Interviewer: What is the target, and where does the minibinder sit?

Designer: It is bS6m, a small-subunit protein of the bilaterian mitochondrial ribosome. The site spans a helix and neighbouring strands, with hydrophobic side chains and exposed backbone. Every structure and binding outcome here is computed, not measured.

Interviewer: The target sequence is MPRYELALILKAMQRPETAAALRRTVETLMERGAVVRNLENLGERLLPYKMSKHNQRHTRGSYFLVDFYAAPSILNELLDHLHRDVDVVRPTVLKKEEQVSTSICCGAPLFPVNTQA

The starting binder, our first template, is EEEEEEFDEITFETMAESAKNYYKGFKKALGGESGELTDEEYEEAKEMARKAYEKYKKRKKKQ

A model of the two together, with the target as the first chain:
Amino acid sequence: MPRYELALILKAMQRPETAAALRRTVETLMERGAVVRNLENLGERLLPYKMSKHNQRHTRGSYFLVDFYAAPSILNELLDHLHRDVDVVRPTVLKKEEQVSTSICCGAPLFPVNTQA
Amino acid sequence: EEEEEEFDEITFETMAESAKNYYKGFKKALGGESGELTDEEYEEAKEMARKAYEKYKKRKKKQ
């Protein structure tokens, strides 16, 4: 299974609402066959720029990282679900790959082909 | 066609591990605690995994 990282920016909410949003997210991952490795809280902080989502401007958000393995086929459904969640300001998925030892002279120009969707 | 080159399917044990990882990370994230889950947290994680596993199996069979 490919390895991904979900960067989840939730709107600033009370702890119960934040917990519910995280639970929904993780349940969605598990139901689609993803294997959750880790959840990290990066803290509440100012957003790097104003983000309009769900017809609101958000200036602060709670940042979480979820490390997981999943089949690529579930990513579209996952992101679609998260984009519809009113508590999620921005979901972002990055493919994580232990690809490169980056030998100084012979590094393969093999970069992830993220243009194939 | 494209059965994915991954292993056959996710087991309940694997899904329970996912739920456990969630609870550990969540406990640290909101409570600032690191460490083993309590018996109650383990039971909650197993229940979460049971529900997710049931749904996973249903989705898998429909595909």
């Amino acid at each position: 299974m490919p390895r991904y990282e979900l960067a989840l920016i939730l709107k600033a909410m009370q702890r119960p609402e934040t917990a519910a949003a995280l639970r929904r997210t993780v349940e969605t991952l598990m139901e689609r066959g993803a294997v959750v490795r880790n959840l990290e809280n990066l803290g509440e902080r100012l957003l790097p720029y104003k983000m309009s989502k769900h017809n609101q401007r958000h200036t602060r958000g709670s940042y979480f990282l979820v490390d997981f393995y999943a089949a690529p086929s579930i990513l579209n459904e996952l992101l679609d679900h998260l984009h519809r969640d009113v508590d999620v300001v921005r979901p972002t998925v990055l493919k994580k790959e232990e690809q490169v030892s980056t030998s100084i002279c012979c590094g393969a120009p093999l970069f992830p082909v993220n243009t194939q969707a | 066609e494209e059965e994915e080159e991954e292993f056959d399917e996710i087991t309940f044990e694997t899904m329970a591990e996912s739920a456990k990882n969630y609870y550990k990370g969540f406990k640290k994230a909101l409570g600032g605690e690191s460490g083993e889950l309590t018996d109650e947290e383990y039971e909650e994680a197993k229940e979460m995994a049971r529900k997710a596993y049931e749904k996973y199996k249903k989705r898998k069979k429909k595909q």

Each variant is compared with the template, the best binder so far. Would E to F at positions 3 and 4, with F to Y at 7, strengthen its grip? Only F7 touches the target, at M1.

Designer: No, predicted binding stays roughly where it was. Y7 keeps that contact, and neither new phenylalanine finds a steady partner.

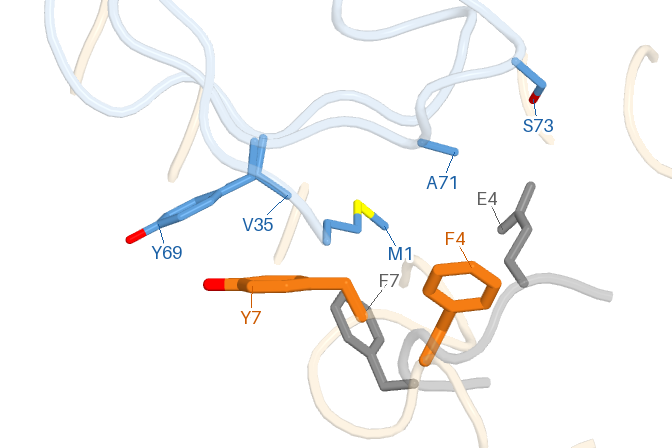
F to Y at 7 and E to F at 4 near target M1 and Y69, with old side chains gray, new ones orange and target residues blue. Only one of the repeated predictions is pictured each time, with dashes for its possible hydrogen bonds; a bond that most other predictions lack is treated as absent in the text.

Interviewer: Do E to F at position 4 and E to D at 6, neither in steady contact, leave binding intact?

Designer: Yes, essentially untouched in the prediction. Both loop positions remain unengaged.

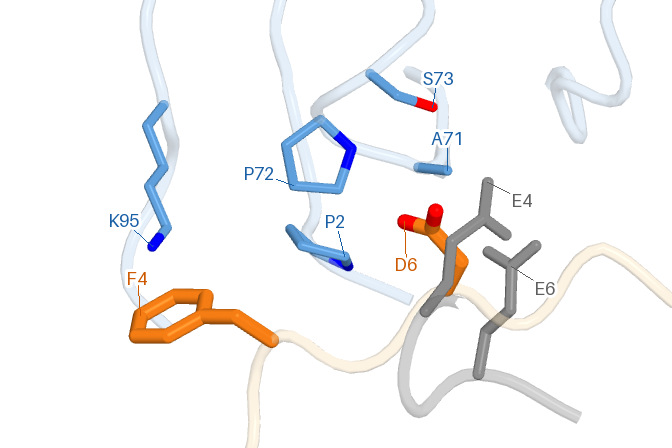
E to D at 6 and E to F at 4 near target P2 and A71, old binder overlaid.

Interviewer: Could M to Y at position 15, N to V at 21 and L to W at 30 tighten the hold? The originals touch target M30, V36 and R37, and R15 and A19, respectively.

Designer: No, the predicted hold is looser. Y15 gains a hydrogen bond to target M30, but those to V36 and R15 disappear. Valine's side chain cannot hydrogen-bond, which may contribute.

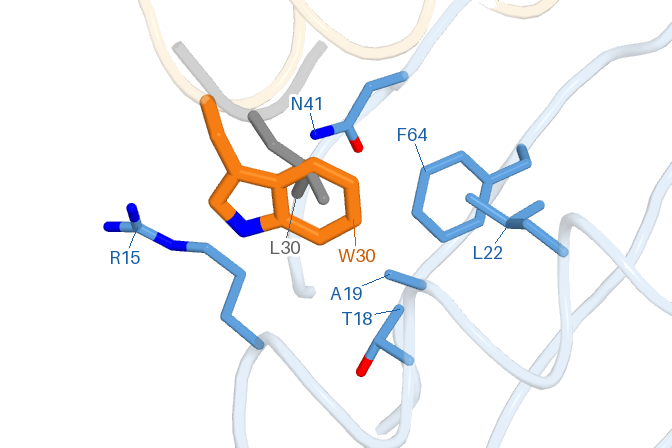
L to W at 30 near target R15, T18, L22 and F64.

Interviewer: Are I to L at position 10 and L to Y at 30 likely to strengthen binding? I10 touches target M1 and G33; L30 meets target R15 and A19.

Designer: No, they are predicted to be neutral. L10 trades target M1 for V35, while Y30 only rests against target R15.

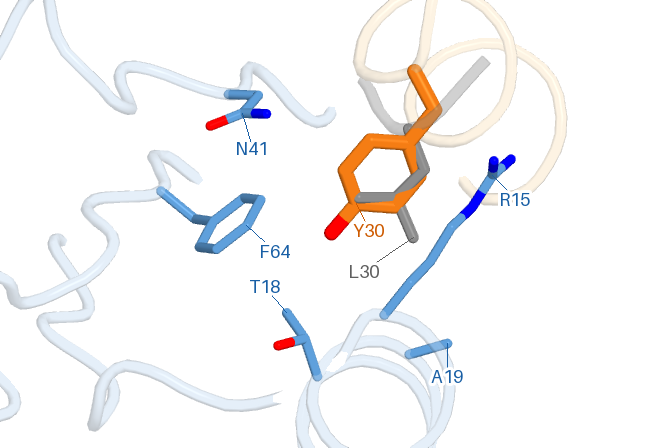
L to Y at 30 near target R15 and A19.

Interviewer: What's the likely effect of S to T at position 18, N to G at 21 and R to K at 59? S18 and N21 hydrogen-bond to target V36's backbone; R59 pairs with target E77.

Designer: A large predicted loss, with no reliable placement of the binder. Glycine removes a bonding side chain and may loosen the helix, though no change is isolated.

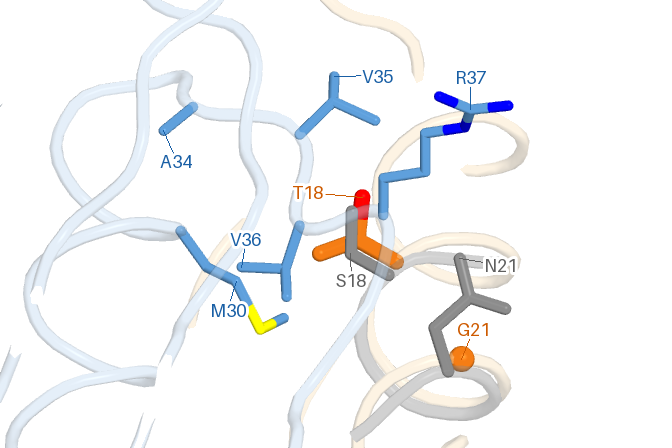
S to T at 18 and N to G at 21 near target V36 and R37.

Interviewer: How does a variant with E to N at position 1 and G to L at 31 fare? Neither original makes steady contact.

Designer: It is predicted to fare better and becomes the template. N1 stays free, while L31 lies against target R15, plausibly covering the arginine's hydrocarbon stem. Binder F7 gains target P2 and A71, although binder L30 loses its hydrogen bond.

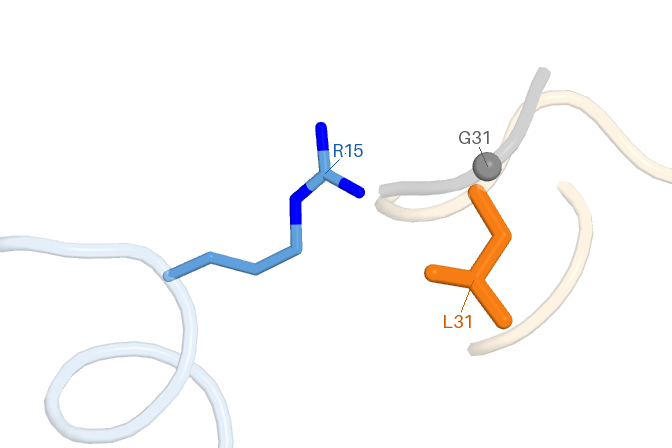
G to L at 31 beside target R15.

Interviewer: Would M to F at position 15, N to I at 21 and R to E at 59 strengthen the grip? Their target partners include M30, V36 and E77, respectively.

Designer: No, the predicted grip weakens greatly. F15 keeps its partner, but I21 loses the hydrogen bond and E59 the salt bridge. Those polar links may matter, and binder F7 also detaches.

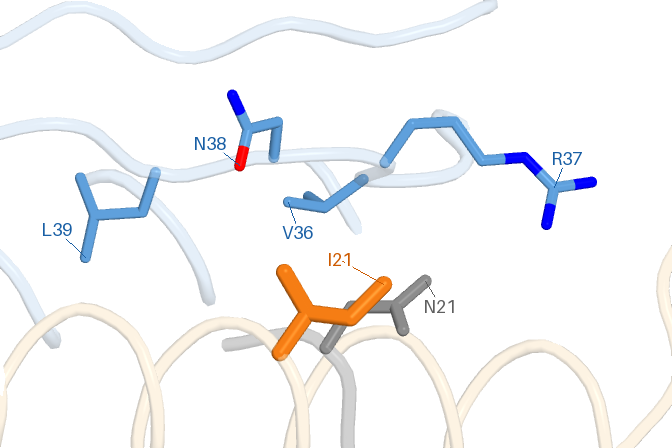
N to I at 21 near target V36, R37 and N38.

Interviewer: Do E to F at positions 3 and 4, with F to L at 26, leave binding intact? Only F26 touches the target, at A19.

Designer: Yes, and predicted binding improves, so all three carry forward. L26 meets target A19, L22 and L39, F3 grazes target M1, and binder N21 and L30 gain hydrogen bonds. Leucine may fit this hydrophobic patch better, since the phenylalanines appeared in a neutral variant earlier.

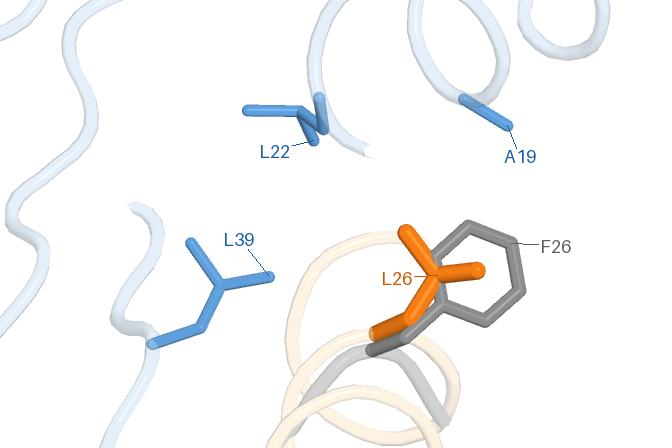
F to L at 26 near target A19, L22 and L39.

Interviewer: Could E to D at position 6 and F to Y at 7, both currently unengaged, tighten the hold?

Designer: No, the modelled hold stays similar. Neither replacement settles on the target.

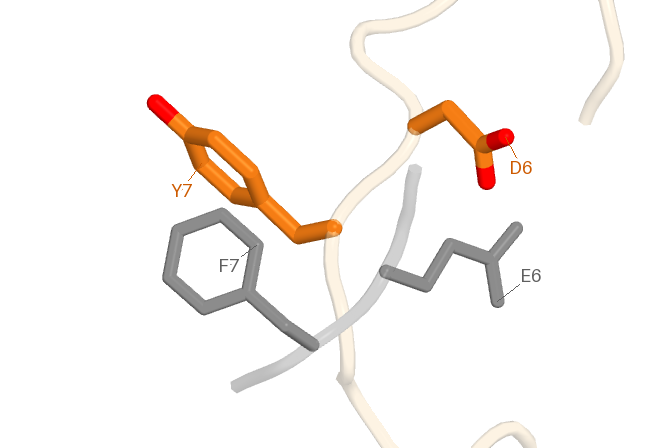
F to Y at 7 and E to D at 6, old binder overlaid, with no target residue nearby.

Interviewer: Are I to Y at position 10, T to W at 14, S to I at 18 and L to Q at 31 likely to help? The originals touch target G33, V35, M30 and V36, and R15, respectively.

Designer: No, predicted binding is far weaker. The binder shifts, and positions 18 and 21 lose their hydrogen bonds to target backbone. Bulkier residues may crowd that strand.

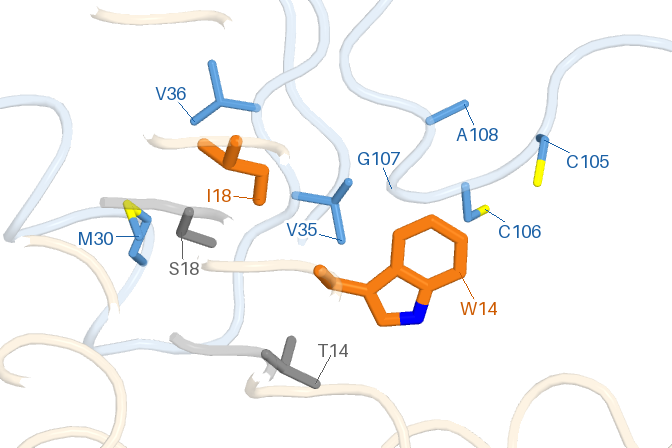
S to I at 18 and T to W at 14 near target M30, V35 and G107.

Interviewer: What's the likely effect of S to T at position 18, A to V at 29, L to V at 30 and Y to W at 56? Their target partners include V36, N41, R15 and E31, respectively.

Designer: A large predicted loss. T18 keeps its hydrogen bond, and V29 and W56 add contacts, but V30 loses target A19 and F64. Three beta-branched residues may strain the helix; contacts alone hardly explain the drop.

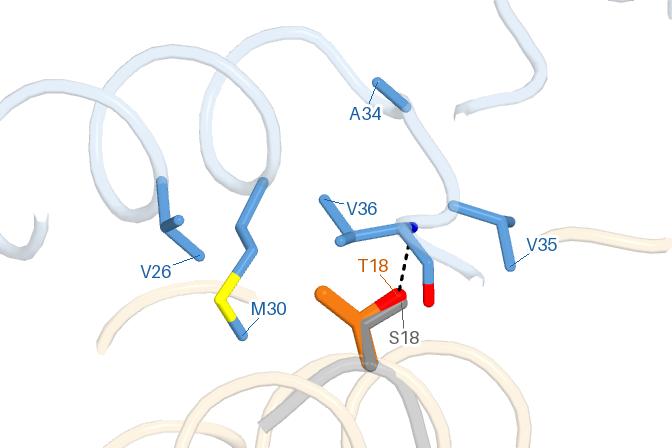
S to T at 18 near target M30 and V36.

Interviewer: How do E to D at position 6, F to Y at 7, L to W at 30 and K to E at 51 fare? Only L30 has steady contacts, with target R15, A19 and F64.

Designer: Better in the prediction, and all four join the template. W30 covers target R15, T18 and A19, and Y7 meets target M1, V35 and Y69. Binder F3 pairs backbones with target R3. This docking of the binder's tail may outweigh E51 sitting near the like-charged target E27, but no single change earns the credit.

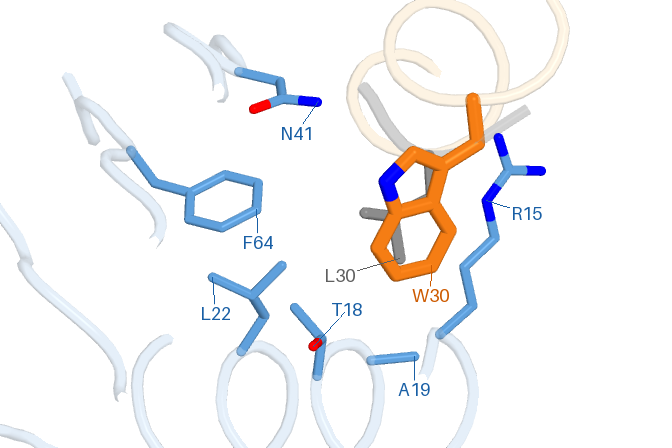
L to W at 30 near target R15, T18 and A19.

Interviewer: Would F to A at position 3, E to Y at 5 and Y to L at 56 strengthen the grip? F3 and E5 pair with target R3 and M1; Y56 touches target E31 and G33.

Designer: No, it weakens sharply in the prediction. Both backbone pairings vanish, and L56 keeps only target E31. The F3 ring, which lay against target K96 to E98, may help anchor the tail.

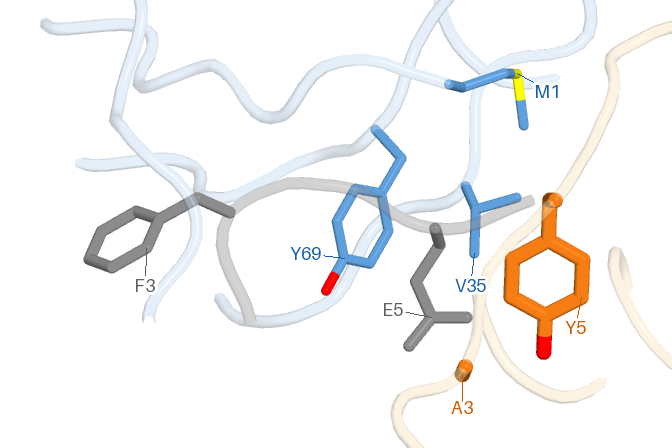
F to A at 3 and E to Y at 5 near target M1, V35 and Y69, old binder overlaid.

Interviewer: Starting from those same contacts, do F to E at position 3 and Y to K at 56 leave binding intact?

Designer: No, predicted binding is badly impaired. The tail loses contacts and K56 only brushes target E31. Glutamate probably suits the acidic target E97 and E98 poorly.

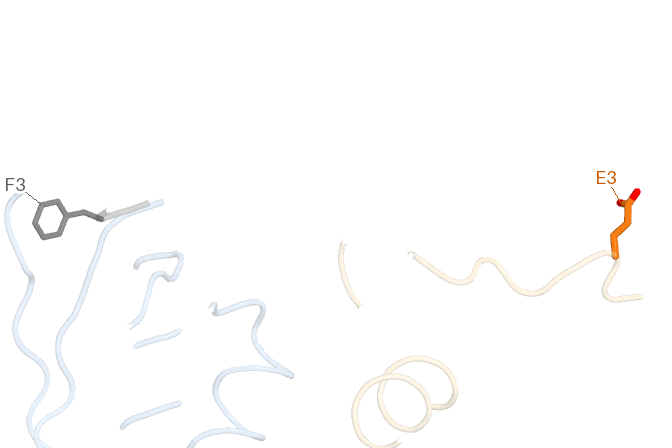
F to E at 3, old binder overlaid, with no target residue nearby.

Interviewer: Could N to L at position 21 and W to K at 30 tighten the hold? N21 bonds to target V36 and R37; W30 covers target R15, T18 and A19.

Designer: No, the modelled hold is far looser. L21 loses both hydrogen bonds, K30 keeps only its backbone bond, and binder F3 loses its pairing. Lysine may also be repelled by target R15.

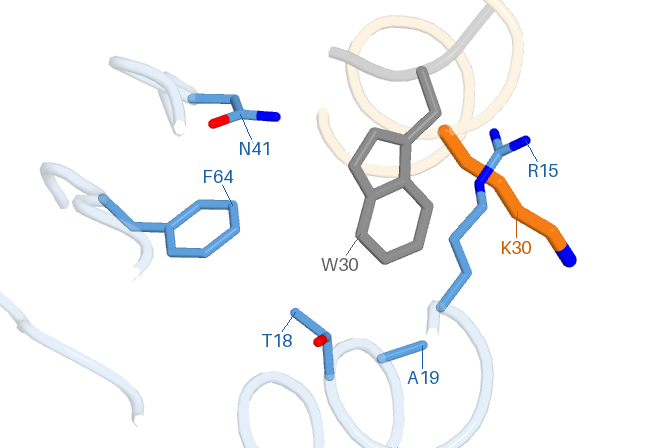
W to K at 30 near target R15, T18 and A19.

Interviewer: Are M to Y at position 15, E to F at 17 and G to M at 25 likely to help? M15 touches target M30; the others skim target V36 and L39.

Designer: No, expected binding is much weaker. Y15 bonds to target M30, and F17 and M25 spread along the target strands, yet the tail loses hydrogen bonds. Added bulk may disturb the binder's seating.

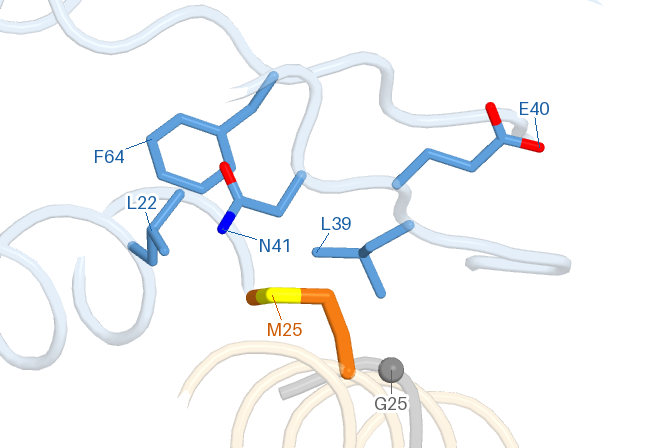
G to M at 25 near target L39, E40 and F64.

Interviewer: What's the likely effect of F to Y at position 3, E to Y at 5, Y to W at 7 and S to M at 18? The first three hold the target's N-terminal region; S18 bonds to target V36.

Designer: A large predicted loss. Y3 disengages, Y5 loses its backbone pairing, and W7 loses target Y69. M18 still packs but cannot replace serine's hydroxyl, which probably adds to the cost.

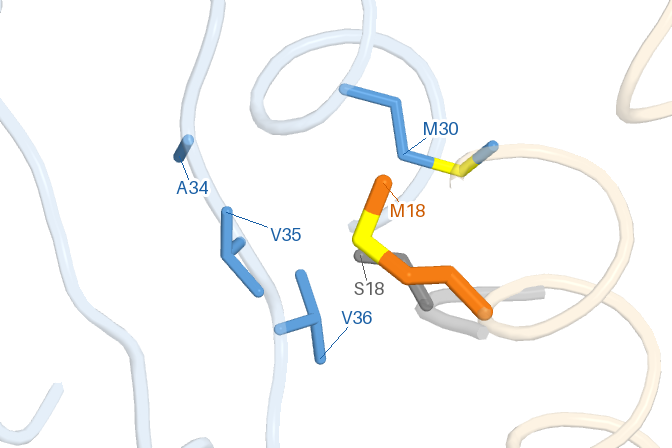
S to M at 18 near target M30, V35 and V36.

Interviewer: How do W to Y at position 30 and M to N at 48 fare? W30 covers target R15, T18 and A19; M48 touches target R23, V26 and E27.

Designer: Far worse, as modelled. Y30 touches only target R15, N48 trades packing for a hydrogen bond to target E27, and tail contacts go. Tyrosine at 30 was tolerated earlier, but it replaced leucine then, so either change could be responsible.

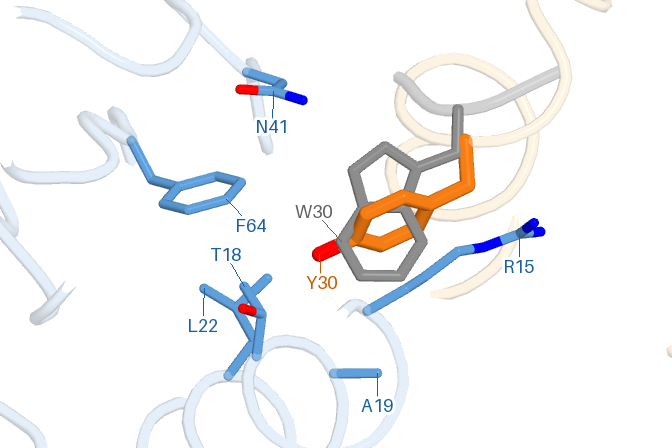
W to Y at 30 near target R15, T18 and A19.

Interviewer: Would F to L at position 3, I to L at 10, N to E at 21 and A to F at 52 strengthen the grip? Their target partners include K96, G33, V36 and M30, respectively.

Designer: No, the predicted grip is far weaker. L10 and F52 add contacts, but L3 disengages and E21 loses both hydrogen bonds. Unlike asparagine, glutamate cannot donate to a backbone carbonyl, which may contribute.

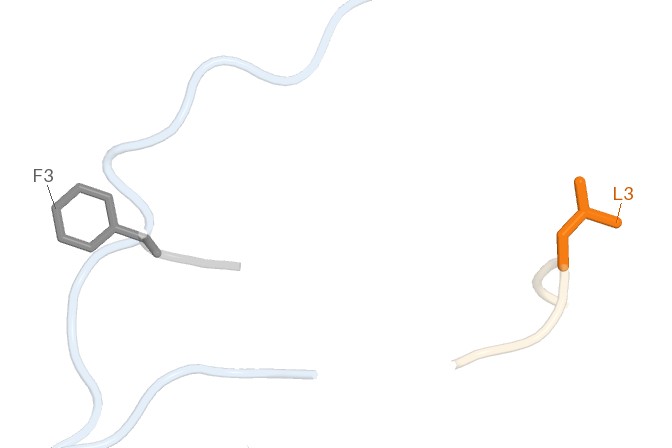
F to L at 3, old binder overlaid, with no target residue nearby.

Interviewer: Which design is best overall?

Designer: The template carrying N1, F3, F4, D6, Y7, L26, W30, L31 and E51 is predicted to bind far better than the start, with a confidently modelled interface. Its sequence is NEFFEDYDEITFETMAESAKNYYKGLKKAWLGESGELTDEEYEEAKEMAREAYEKYKKRKKKQ

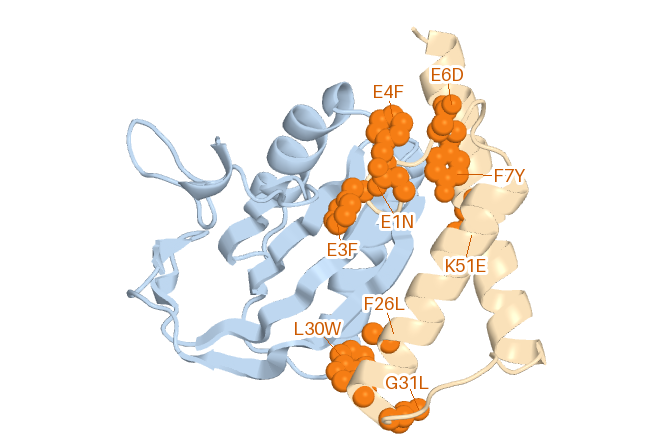
The final complex, target pale blue and binder pale orange, with changed side chains as orange spheres.

Interviewer: What does this target want from a binder?

Designer: The predictions favor small hydrogen-bonding side chains, S18 and N21, facing target backbone at V36 and R37. Around them, binder M15, Y22, M48 and A52 supply hydrophobic packing on the target helix, and L26 meets target L39. W30 covers the patch by target R15, while K55 and Y56 flank target E31. They also favor a tail paired with the target's first residues, with phenylalanine at 3 and tyrosine at 7.

Because changes came in groups, individual preferences are inferences. Still, the predictions argue against replacing binder S18 or N21, crowding the target strands, or giving up F3 or W30 once the tail is docked, even for more contacts elsewhere.